Student: The target is a CoA-binding domain-containing protein from the Parcubacteria group: MTKTAAIIGASADRSKFGNKAVRAFRLAGYEVYPVNLHEQFIEGLKAYKSLNEIPGTVDVASVYVRSDVGLTIAPQIIDKGVKEVFLNPGTASEPLLTYLEERGVRVRQECSITAQGFRPVDFT

The starting antibody Fv, numbered sequentially along each chain, is: VH: QVQLVQSGAEVKKPGASVKVSCKAFGYTFSYHFTHWVRQAPGQGLEWVGWIRPLLGWTNYAQKFQGRVTMTRDTSISTAYMELSRLRSDDTAVYYCARAGRGHPGLAIWGQGTMVTVSS VL: DIQMTQSPSSVSASVGDRVTIACRASESISDQLNWYQQRPGKAPQLLIYAASNLQSGVPSRFSGSGSGTDFTLTINSLQPEDFATYYCQQAYRDRWTFGGGTKLEIK

Folding the sequences together gives this model.
């Protein structure tokens, strides 16, 4: 079964980590769902306005939004049944971390691109 | 030191309500779920529900829907559980509990509050 | 709600024995299963979280295994303080449930 990944705060701007993450997870073999409020497509993939709009399951979420925004999205992460979340550098906070962890989500506070075996600098 | 301290034992008549308190020490009360678990004499553990104090979000076991209300006062780091329309089979020790660091397992428990419902 | 079935309901054993306790979920709960020990008159104490992770301060003679629907708690080389009641509990769904308990008694 192909694993699925949502990139929360995905970007159409190729210089941003939210874009590099879309490309990195795709190279890692995930079925990737970019999440962005404004874009219809990111790297040729349909972008979704929310986790709830994504068809099927989401195995992993990678977060590239500020913690206050992440807190508003966290209930959707739970409702979607996401079991693993990357809180990339600058996105974590104690209330967000404890919410997710106490709801049984495995939280990784690290760069999700390097966790997939890539270096961000390799994505132009 | 992380600790949960509960209110004292209660004796109630059928049809009454009871409100049990759980005061938190040693951690940021608002950020952590407070769970309630009860145990009737000689019986097993039964999950009642949780409250997350930050915004007052609650979730209750189906059995208690409509009879239980969980609240909090963040200014004094205290969670409350109120059970209404008491029956004799609500006689139990009521515990509050909190998850351990980094997981949902309930690592921190209050001392328990005995609630006795008798006519 | 997800039903949790423990077996056996009680077990008699001697100090030094190896004991296993089973817990079955009515549907898959992944690894979201916790084990608790409760001594008479005391609040429960967490032993194992997420099926196999030992809680801080719990002796290494305790171990957990399983995923999906079938889980096991193992106690190697029973000690006098291990005679207690053991509960499994699923944390997978919003509405948590406990197993019925297994009472471990001195033979």
């Amino acid at each position: 079964m192909t694993k699925t990944a949502a990139i929360i705060g995905a970007s159409a701007d190729r210089s941003k980590f939210g874009n590099k993450a879309v490309r990195a997870f795709r190279l890692a073999g995930y079925e990737v769902y970019p999440v962005n409020l404004h874009e219809q497509f990111i790297e040729g993939l349909k972008a979704y306005k929310s986790l709830n709009e994504i068809p099927g399951t989401v195995d992993v979420a990678s977060v590239y939004v500020r913690s206050d925004v992440g807190l508003t999205i966290a209930p959707q992460i739970i409702d979607k049944g996401v079991k693993e979340v990357f809180l990339n550098p600058g996105t974590a906070s104690e209330p967000l971390l404890t919410y997710l962890e106490e709801r049984g989500v495995r939280v990784r506070q690290e760069c999700s691109i390097t966790a997939q075996g890539f270096r961000p600098v390799d994505f132009t | 030191q992380v600790q949960l301290v509960q209110s004292g034992a209660e004796v109630k008549k059928p049809g009454a309500s009871v409100k049990v308190s759980c005061k938190a020490f040693g951690y940021t009360f608002s950020y952590h779920f407070t769970h309630w678990v009860r145990q009737a004499p000689g019986q097993g553990l039964e999950w009642v529900g949780w409250i997350r104090p930050l915004l007052g979000w609650t979730n209750y076991a189906q059995k208690f829907q409509g009879r239980v209300t969980m609240t909090r006062d963040t200014s004094i780091s205290t969670a409350y559980m109120e059970l209404s329309r008491l029956r004799s089979d609500d006689t139990a020790v009521y515990y509050c509990a909190r998850a351990g660091r980094g997981h949902p397992g309930l690592a921190i428990w209050g001392q328990g509050t005995m609630v006795t419902v008798s006519s | 709600d997800i039903q949790m079935t423990q077996s056996p309901s009680s077990v008699s054993a001697s100090v030094g024995d190896r004991v296993t306790i089973a817990c079955r979920a009515s549907e898959s709960i992944s690894d979201q299963l916790n084990w608790y020990q409760q001594r008479p008159g005391k609040a429960p104490q967490l032993l194992i979280y997420a099926a196999s992770n030992l809680q801080s301060g719990v002796p290494s003679r305790f171990s957990g295994s399983g995923s999906g629907t079938d889980f096991t708690l193992t106690i190697n080389s029973l000690q006098p303080e291990d005679f207690a009641t053991y509960y499994c509990q699923q944390a997978y769904r919003d509405r948590w449930t406990f197993g019925g308990g297994t009472k471990l008694e001195i033979k």

Tutor: All structures and binding effects here are predicted by a model, not measured in experiments.

Student: What does VL D94→N do in the first round?

Tutor: Computed binding goes down sharply. In the parent, the best design so far, this CDR-L3 aspartate forms a salt bridge with target R103. Asparagine is similar in size but neutral, so the lost charge is the likely cause, though the variant cannot be placed reliably on the target.

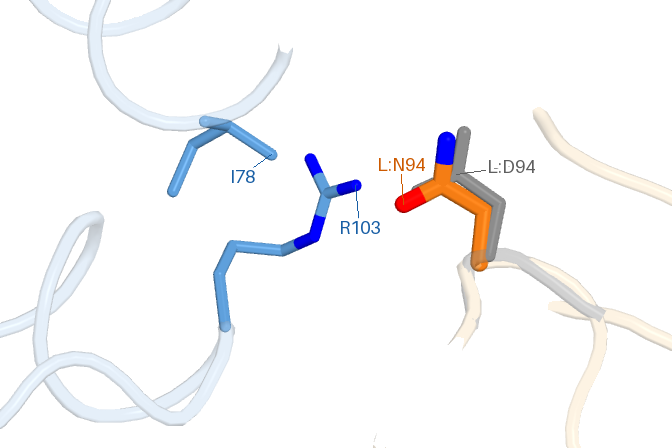
VL D94→N is overlaid on the parent's pose, with the old side chain gray, the new one orange, and target I78 and R103 blue. Only one of the repeated predictions is pictured each time, with dashes for its possible hydrogen bonds; the description keeps to bonds found in a majority of the models.

Student: What about VH G102→L, in CDR-H3?

Tutor: It is expected to hurt badly. The glycine only grazes target E101, and the leucine variant has no dependable pose. The loop may lack room for a side chain, or need a backbone shape that glycine allows.

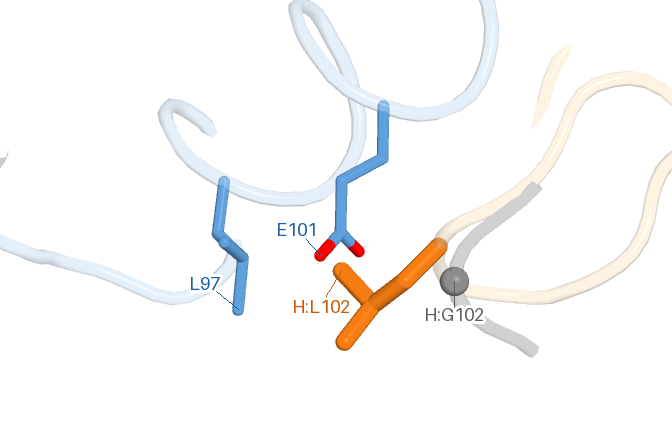
VH G102→L is overlaid on the parent's pose near target L97 and E101.

Student: And VL D94→R?

Tutor: Predicted binding falls steeply, with no trustworthy placement. The partner of target R103 becomes another positive charge, which would probably repel it. Both replacements suggest that the negative charge matters, and the aspartate stays.

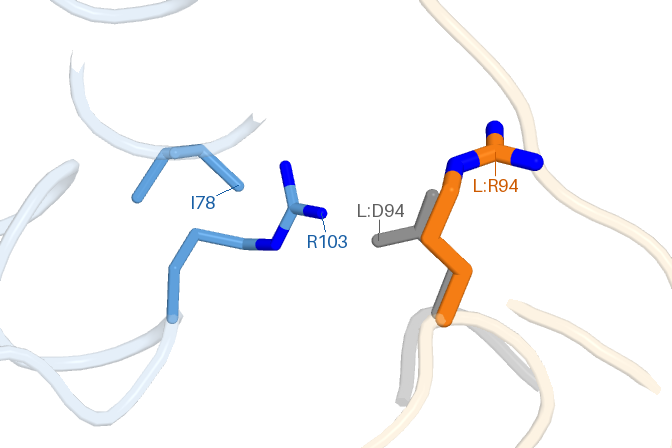
VL D94→R is overlaid on the parent's pose beside target I78 and R103.

Student: How does VH P104→A fare?

Tutor: Computed binding goes up, and this becomes the parent. The CDR-H3 proline rests against target E102 and G104, while alanine keeps only E102. The contacts don't explain the gain; perhaps the loop settles more easily without proline's rigid ring.

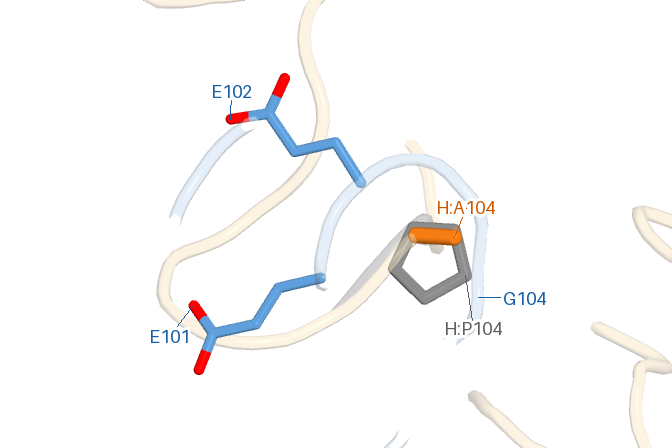
VH P104→A is shown with target E101, E102 and G104.

Student: What happens with VH Y31→H + VL Y92→Q?

Tutor: Predicted binding holds about level, so neither edit is kept. In CDR-H1, histidine preserves tyrosine's packing against target E94 and P95 and the backbone hydrogen bond to T98, and adds a hydrogen bond to E94. Either residue at VL 92 merely brushes target K83. An extra hydrogen bond need not pay, since polar groups give up water to form it.

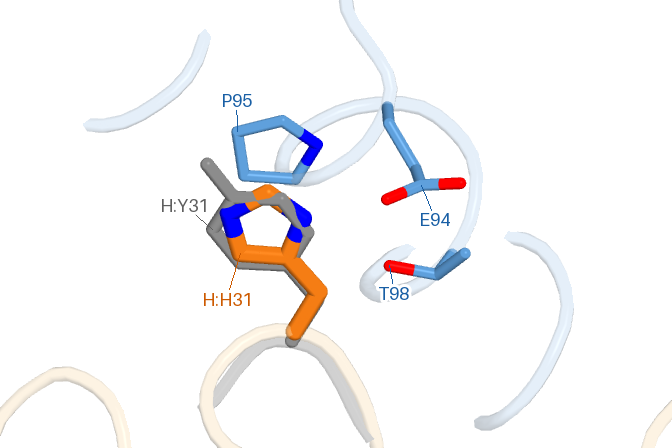
VH Y31→H is shown with target E94, P95 and T98.

Student: And VH A104→S + VL W96→R?

Tutor: The pair is expected to hurt greatly and is dropped. In the parent, the alanine lies against target E102, which the CDR-L3 tryptophan just reaches. Both replacements are more polar and may disturb packing there, but the variant's pose is uncertain and neither edit can be blamed alone.

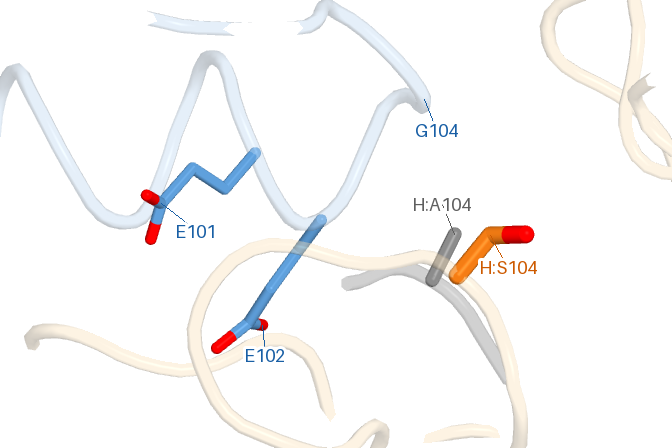
VH A104→S is overlaid on the parent's pose near target E101, E102 and G104.

Student: What does the round with VL S30→D + VL Q55→E give?

Tutor: Computed binding rises, and both edits enter the parent. The CDR-L1 serine has no lasting target contact, whereas aspartate lies against target K83 and forms a salt bridge with it. VL 55, in CDR-L2, makes no stable contact before or after. The bridge is a plausible reason, but this round does not separate the edits.

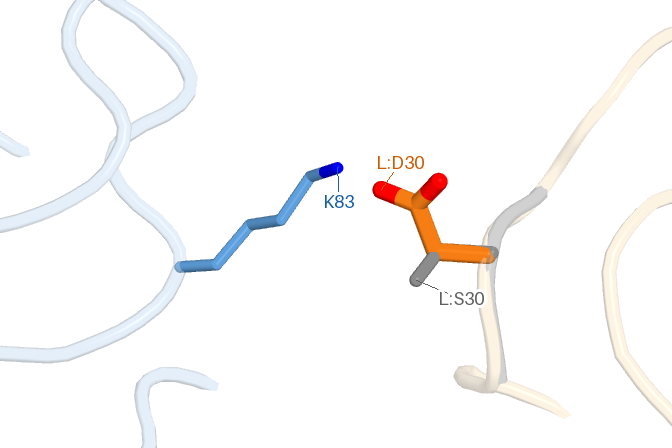
VL S30→D is shown with target K83.

Student: How about VH H32→Y + VL D31→N?

Tutor: Predicted binding drops a long way, so the parent stands. The CDR-H1 histidine sits against target T98 and E102 and hydrogen-bonds to E102, while VL D31 has no consistent target partner. The longer tyrosine may not fit, but with paired edits and no reliable pose, that remains a guess.

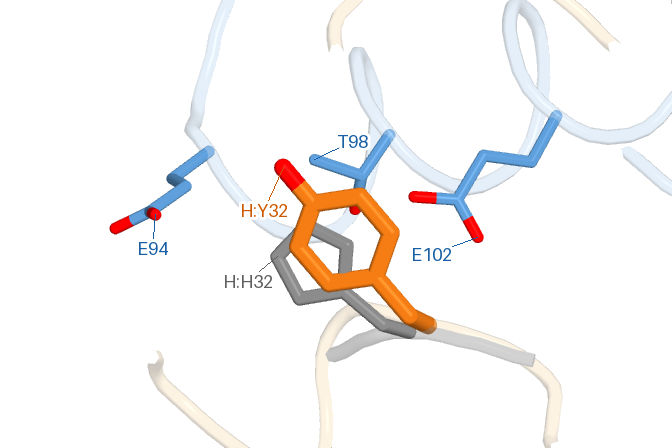
VH H32→Y is overlaid on the parent's pose near target E94, T98 and E102.

Student: What does VH F33→L do?

Tutor: It is expected to hurt a great deal. The CDR-H1 phenylalanine spans target Y99, E102 and R103. Leucine keeps the backbone hydrogen bond to E102 but stops packing against it. Its neighbours shift too: VH Y31 loses its hydrogen bond to target T98, VH W57 leaves target Y99, and VH R52 switches its hydrogen bond from the backbone of target P95 to that of L71. Despite new packing by VH W50 and VH L54, the fit seems to depend on the broad ring.

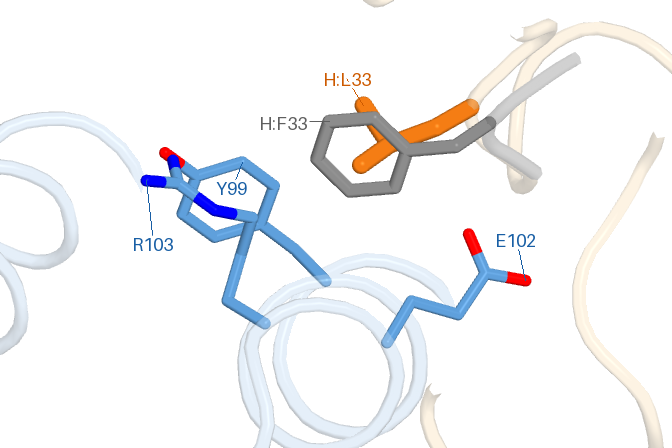
VH F33→L is shown with target Y99, E102 and R103.

Student: And VH Y31→N + VL D31→K?

Tutor: Computed binding goes far down, and both are discarded. Asparagine retains the contact with target P95 and the backbone hydrogen bond to T98, but loses E94. VL 31 still has no steady hold on the target. The lost packing, an indirect effect of the charge reversal, or both could be responsible.

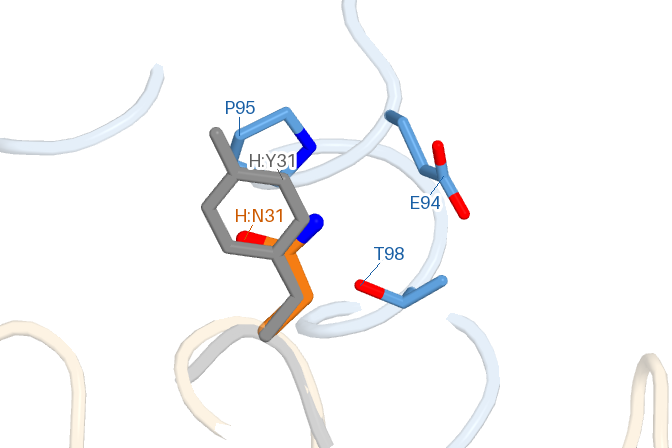
VH Y31→N is shown with target E94, P95 and T98.

Student: What about VH R52→F, in CDR-H2?

Tutor: This is expected to help greatly, and it joins the parent. Phenylalanine gives up arginine's hydrogen bond to the backbone of target P95 but stays against Y99. Around it, VH W50 now meets target R103, VH L54 meets target P95, and VH L55 meets target L71. A nonpolar ring probably suits this largely hydrophobic patch better than a charged group that is costly to bury.

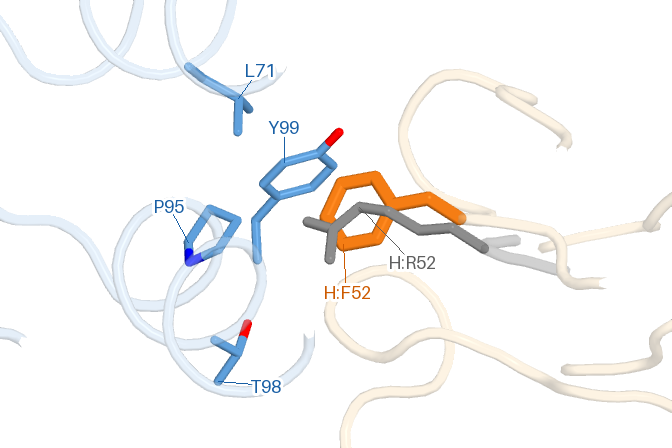
VH R52→F is shown with target L71, P95, T98 and Y99.

Student: How does VH L55→K compare?

Tutor: Computed binding is about the same, and leucine stays. Both side chains touch target L71. Lysine's carbon chain may stand in for leucine while its charge remains in water.

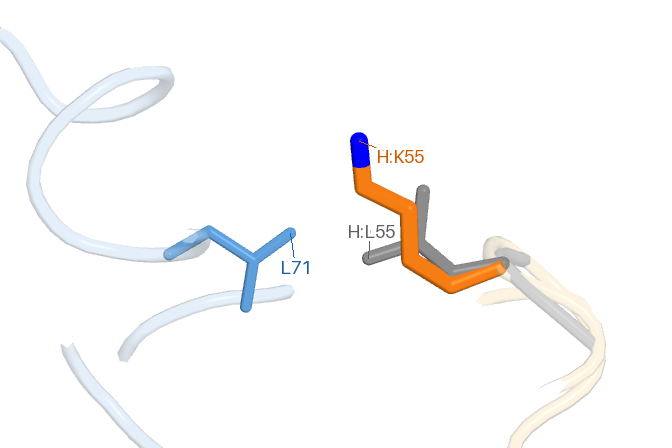
VH L55→K is shown with target L71.

Student: And VL D30→S, restoring the serine?

Tutor: Predicted binding hardly moves, so the parent keeps aspartate. The salt bridge with target K83 gives way to a glancing touch, which suggests that the bridge is dispensable in this parent. That also leaves the earlier paired gain unexplained: VL E55 may contribute indirectly, or the bridge may matter less once VH F52 is present.

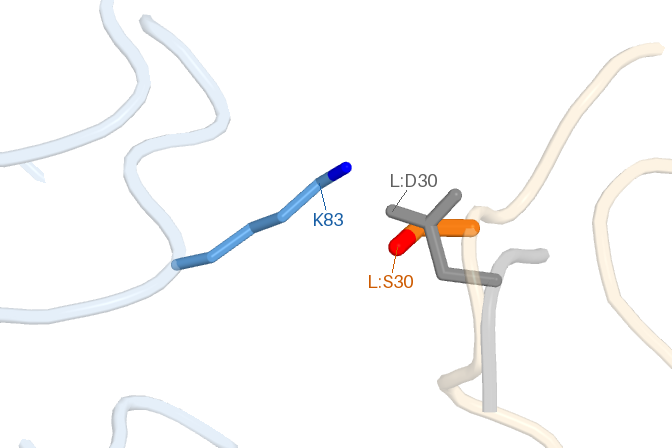
VL D30→S is shown with target K83.

Student: What happens with VH F33→E?

Tutor: Computed binding falls sharply. Glutamate forms a salt bridge with target R103 and keeps the backbone hydrogen bond to E102, but the packing against Y99 and E102 disappears. VH A104 also moves from target E102 to R103. As with leucine, losing the ring appears costly, and a new charge pair does not make up for it.

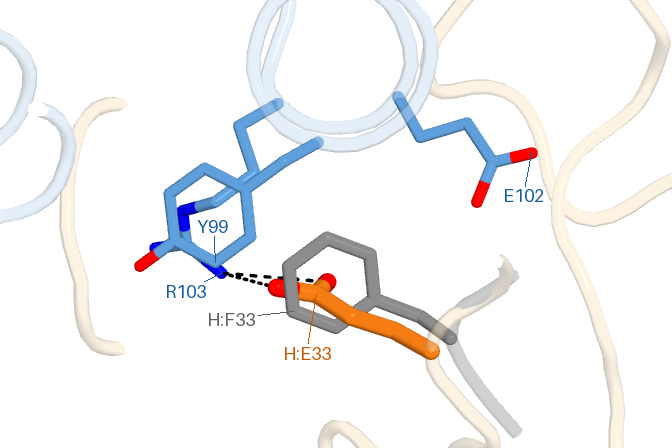
VH F33→E is shown with target Y99, E102 and R103.

Student: What about VH L54→F?

Tutor: Little change in binding is expected, and the edit is not kept. Leucine contacts target P95, and phenylalanine reaches L71 as well. The smaller side chain may already supply the useful packing here.

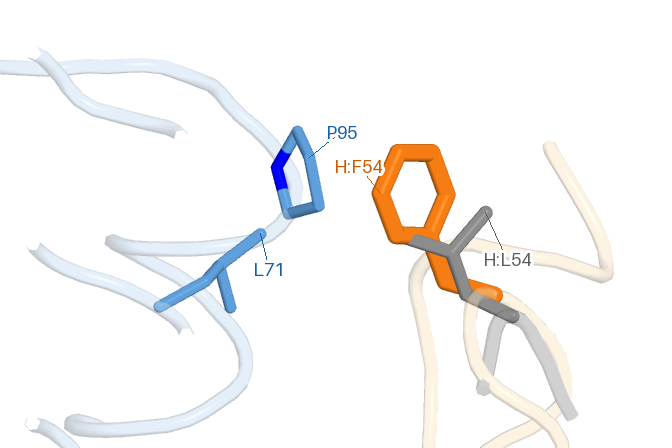
VH L54→F is shown with target L71 and P95.

Student: And VL Q32→Y?

Tutor: Computed binding stays roughly level, so glutamine remains. It only skims target R103 and G104, whereas tyrosine leans on K83 and G104. Extra contact with these target loop residues seems to add little.

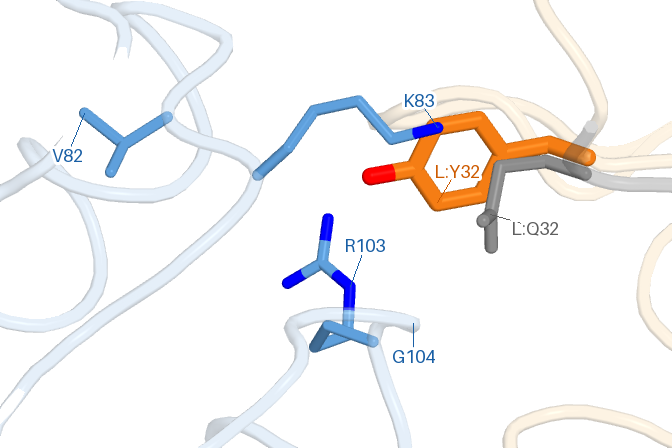
VL Q32→Y is shown with target V82, K83, R103 and G104.

Student: Which design comes out best overall?

Tutor: The one carrying VH R52→F + VH P104→A + VL S30→D + VL Q55→E. Its predicted binding is far better than the starting design's, and its interface is modelled with confidence.

Its sequence is: VH: QVQLVQSGAEVKKPGASVKVSCKAFGYTFSYHFTHWVRQAPGQGLEWVGWIFPLLGWTNYAQKFQGRVTMTRDTSISTAYMELSRLRSDDTAVYYCARAGRGHAGLAIWGQGTMVTVSS VL: DIQMTQSPSSVSASVGDRVTIACRASESIDDQLNWYQQRPGKAPQLLIYAASNLESGVPSRFSGSGSGTDFTLTINSLQPEDFATYYCQQAYRDRWTFGGGTKLEIK

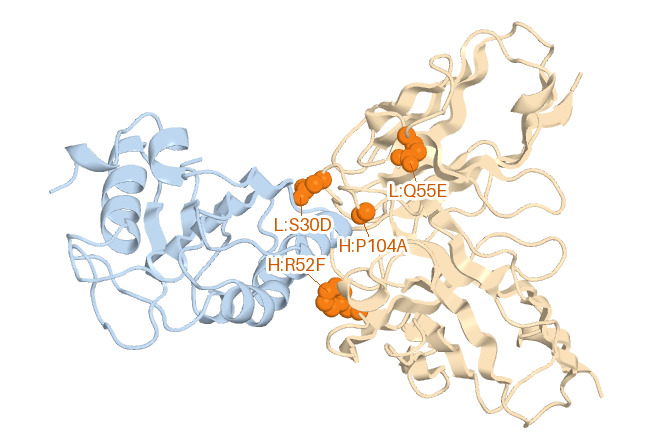
The final complex is shown with the target pale blue, the binder pale orange, and side chains that differ from the start as orange spheres.

Student: So what does this target want from a binder?

Tutor: The predictions favor close packing along the target's helical stretch from E94 to R103. That means aromatic rings at VH 33 and VH 52 against target Y99, and a negative charge at VL 94 facing target R103. Beside target E102, they favor alanine over proline at VH 104 and probably the hydrogen-bonding histidine at VH 32. A ring at VH 31 may also be useful, though the evidence at VH 31 and VH 32 comes from paired edits.

There is more freedom at VH 54 and VH 55, and added contacts with target K83 bring no clear gain on their own. The predictions argue against neutralizing or reversing VL D94, putting a bulky residue in place of VH G102, or trading away the VH F33 ring, even for a salt bridge.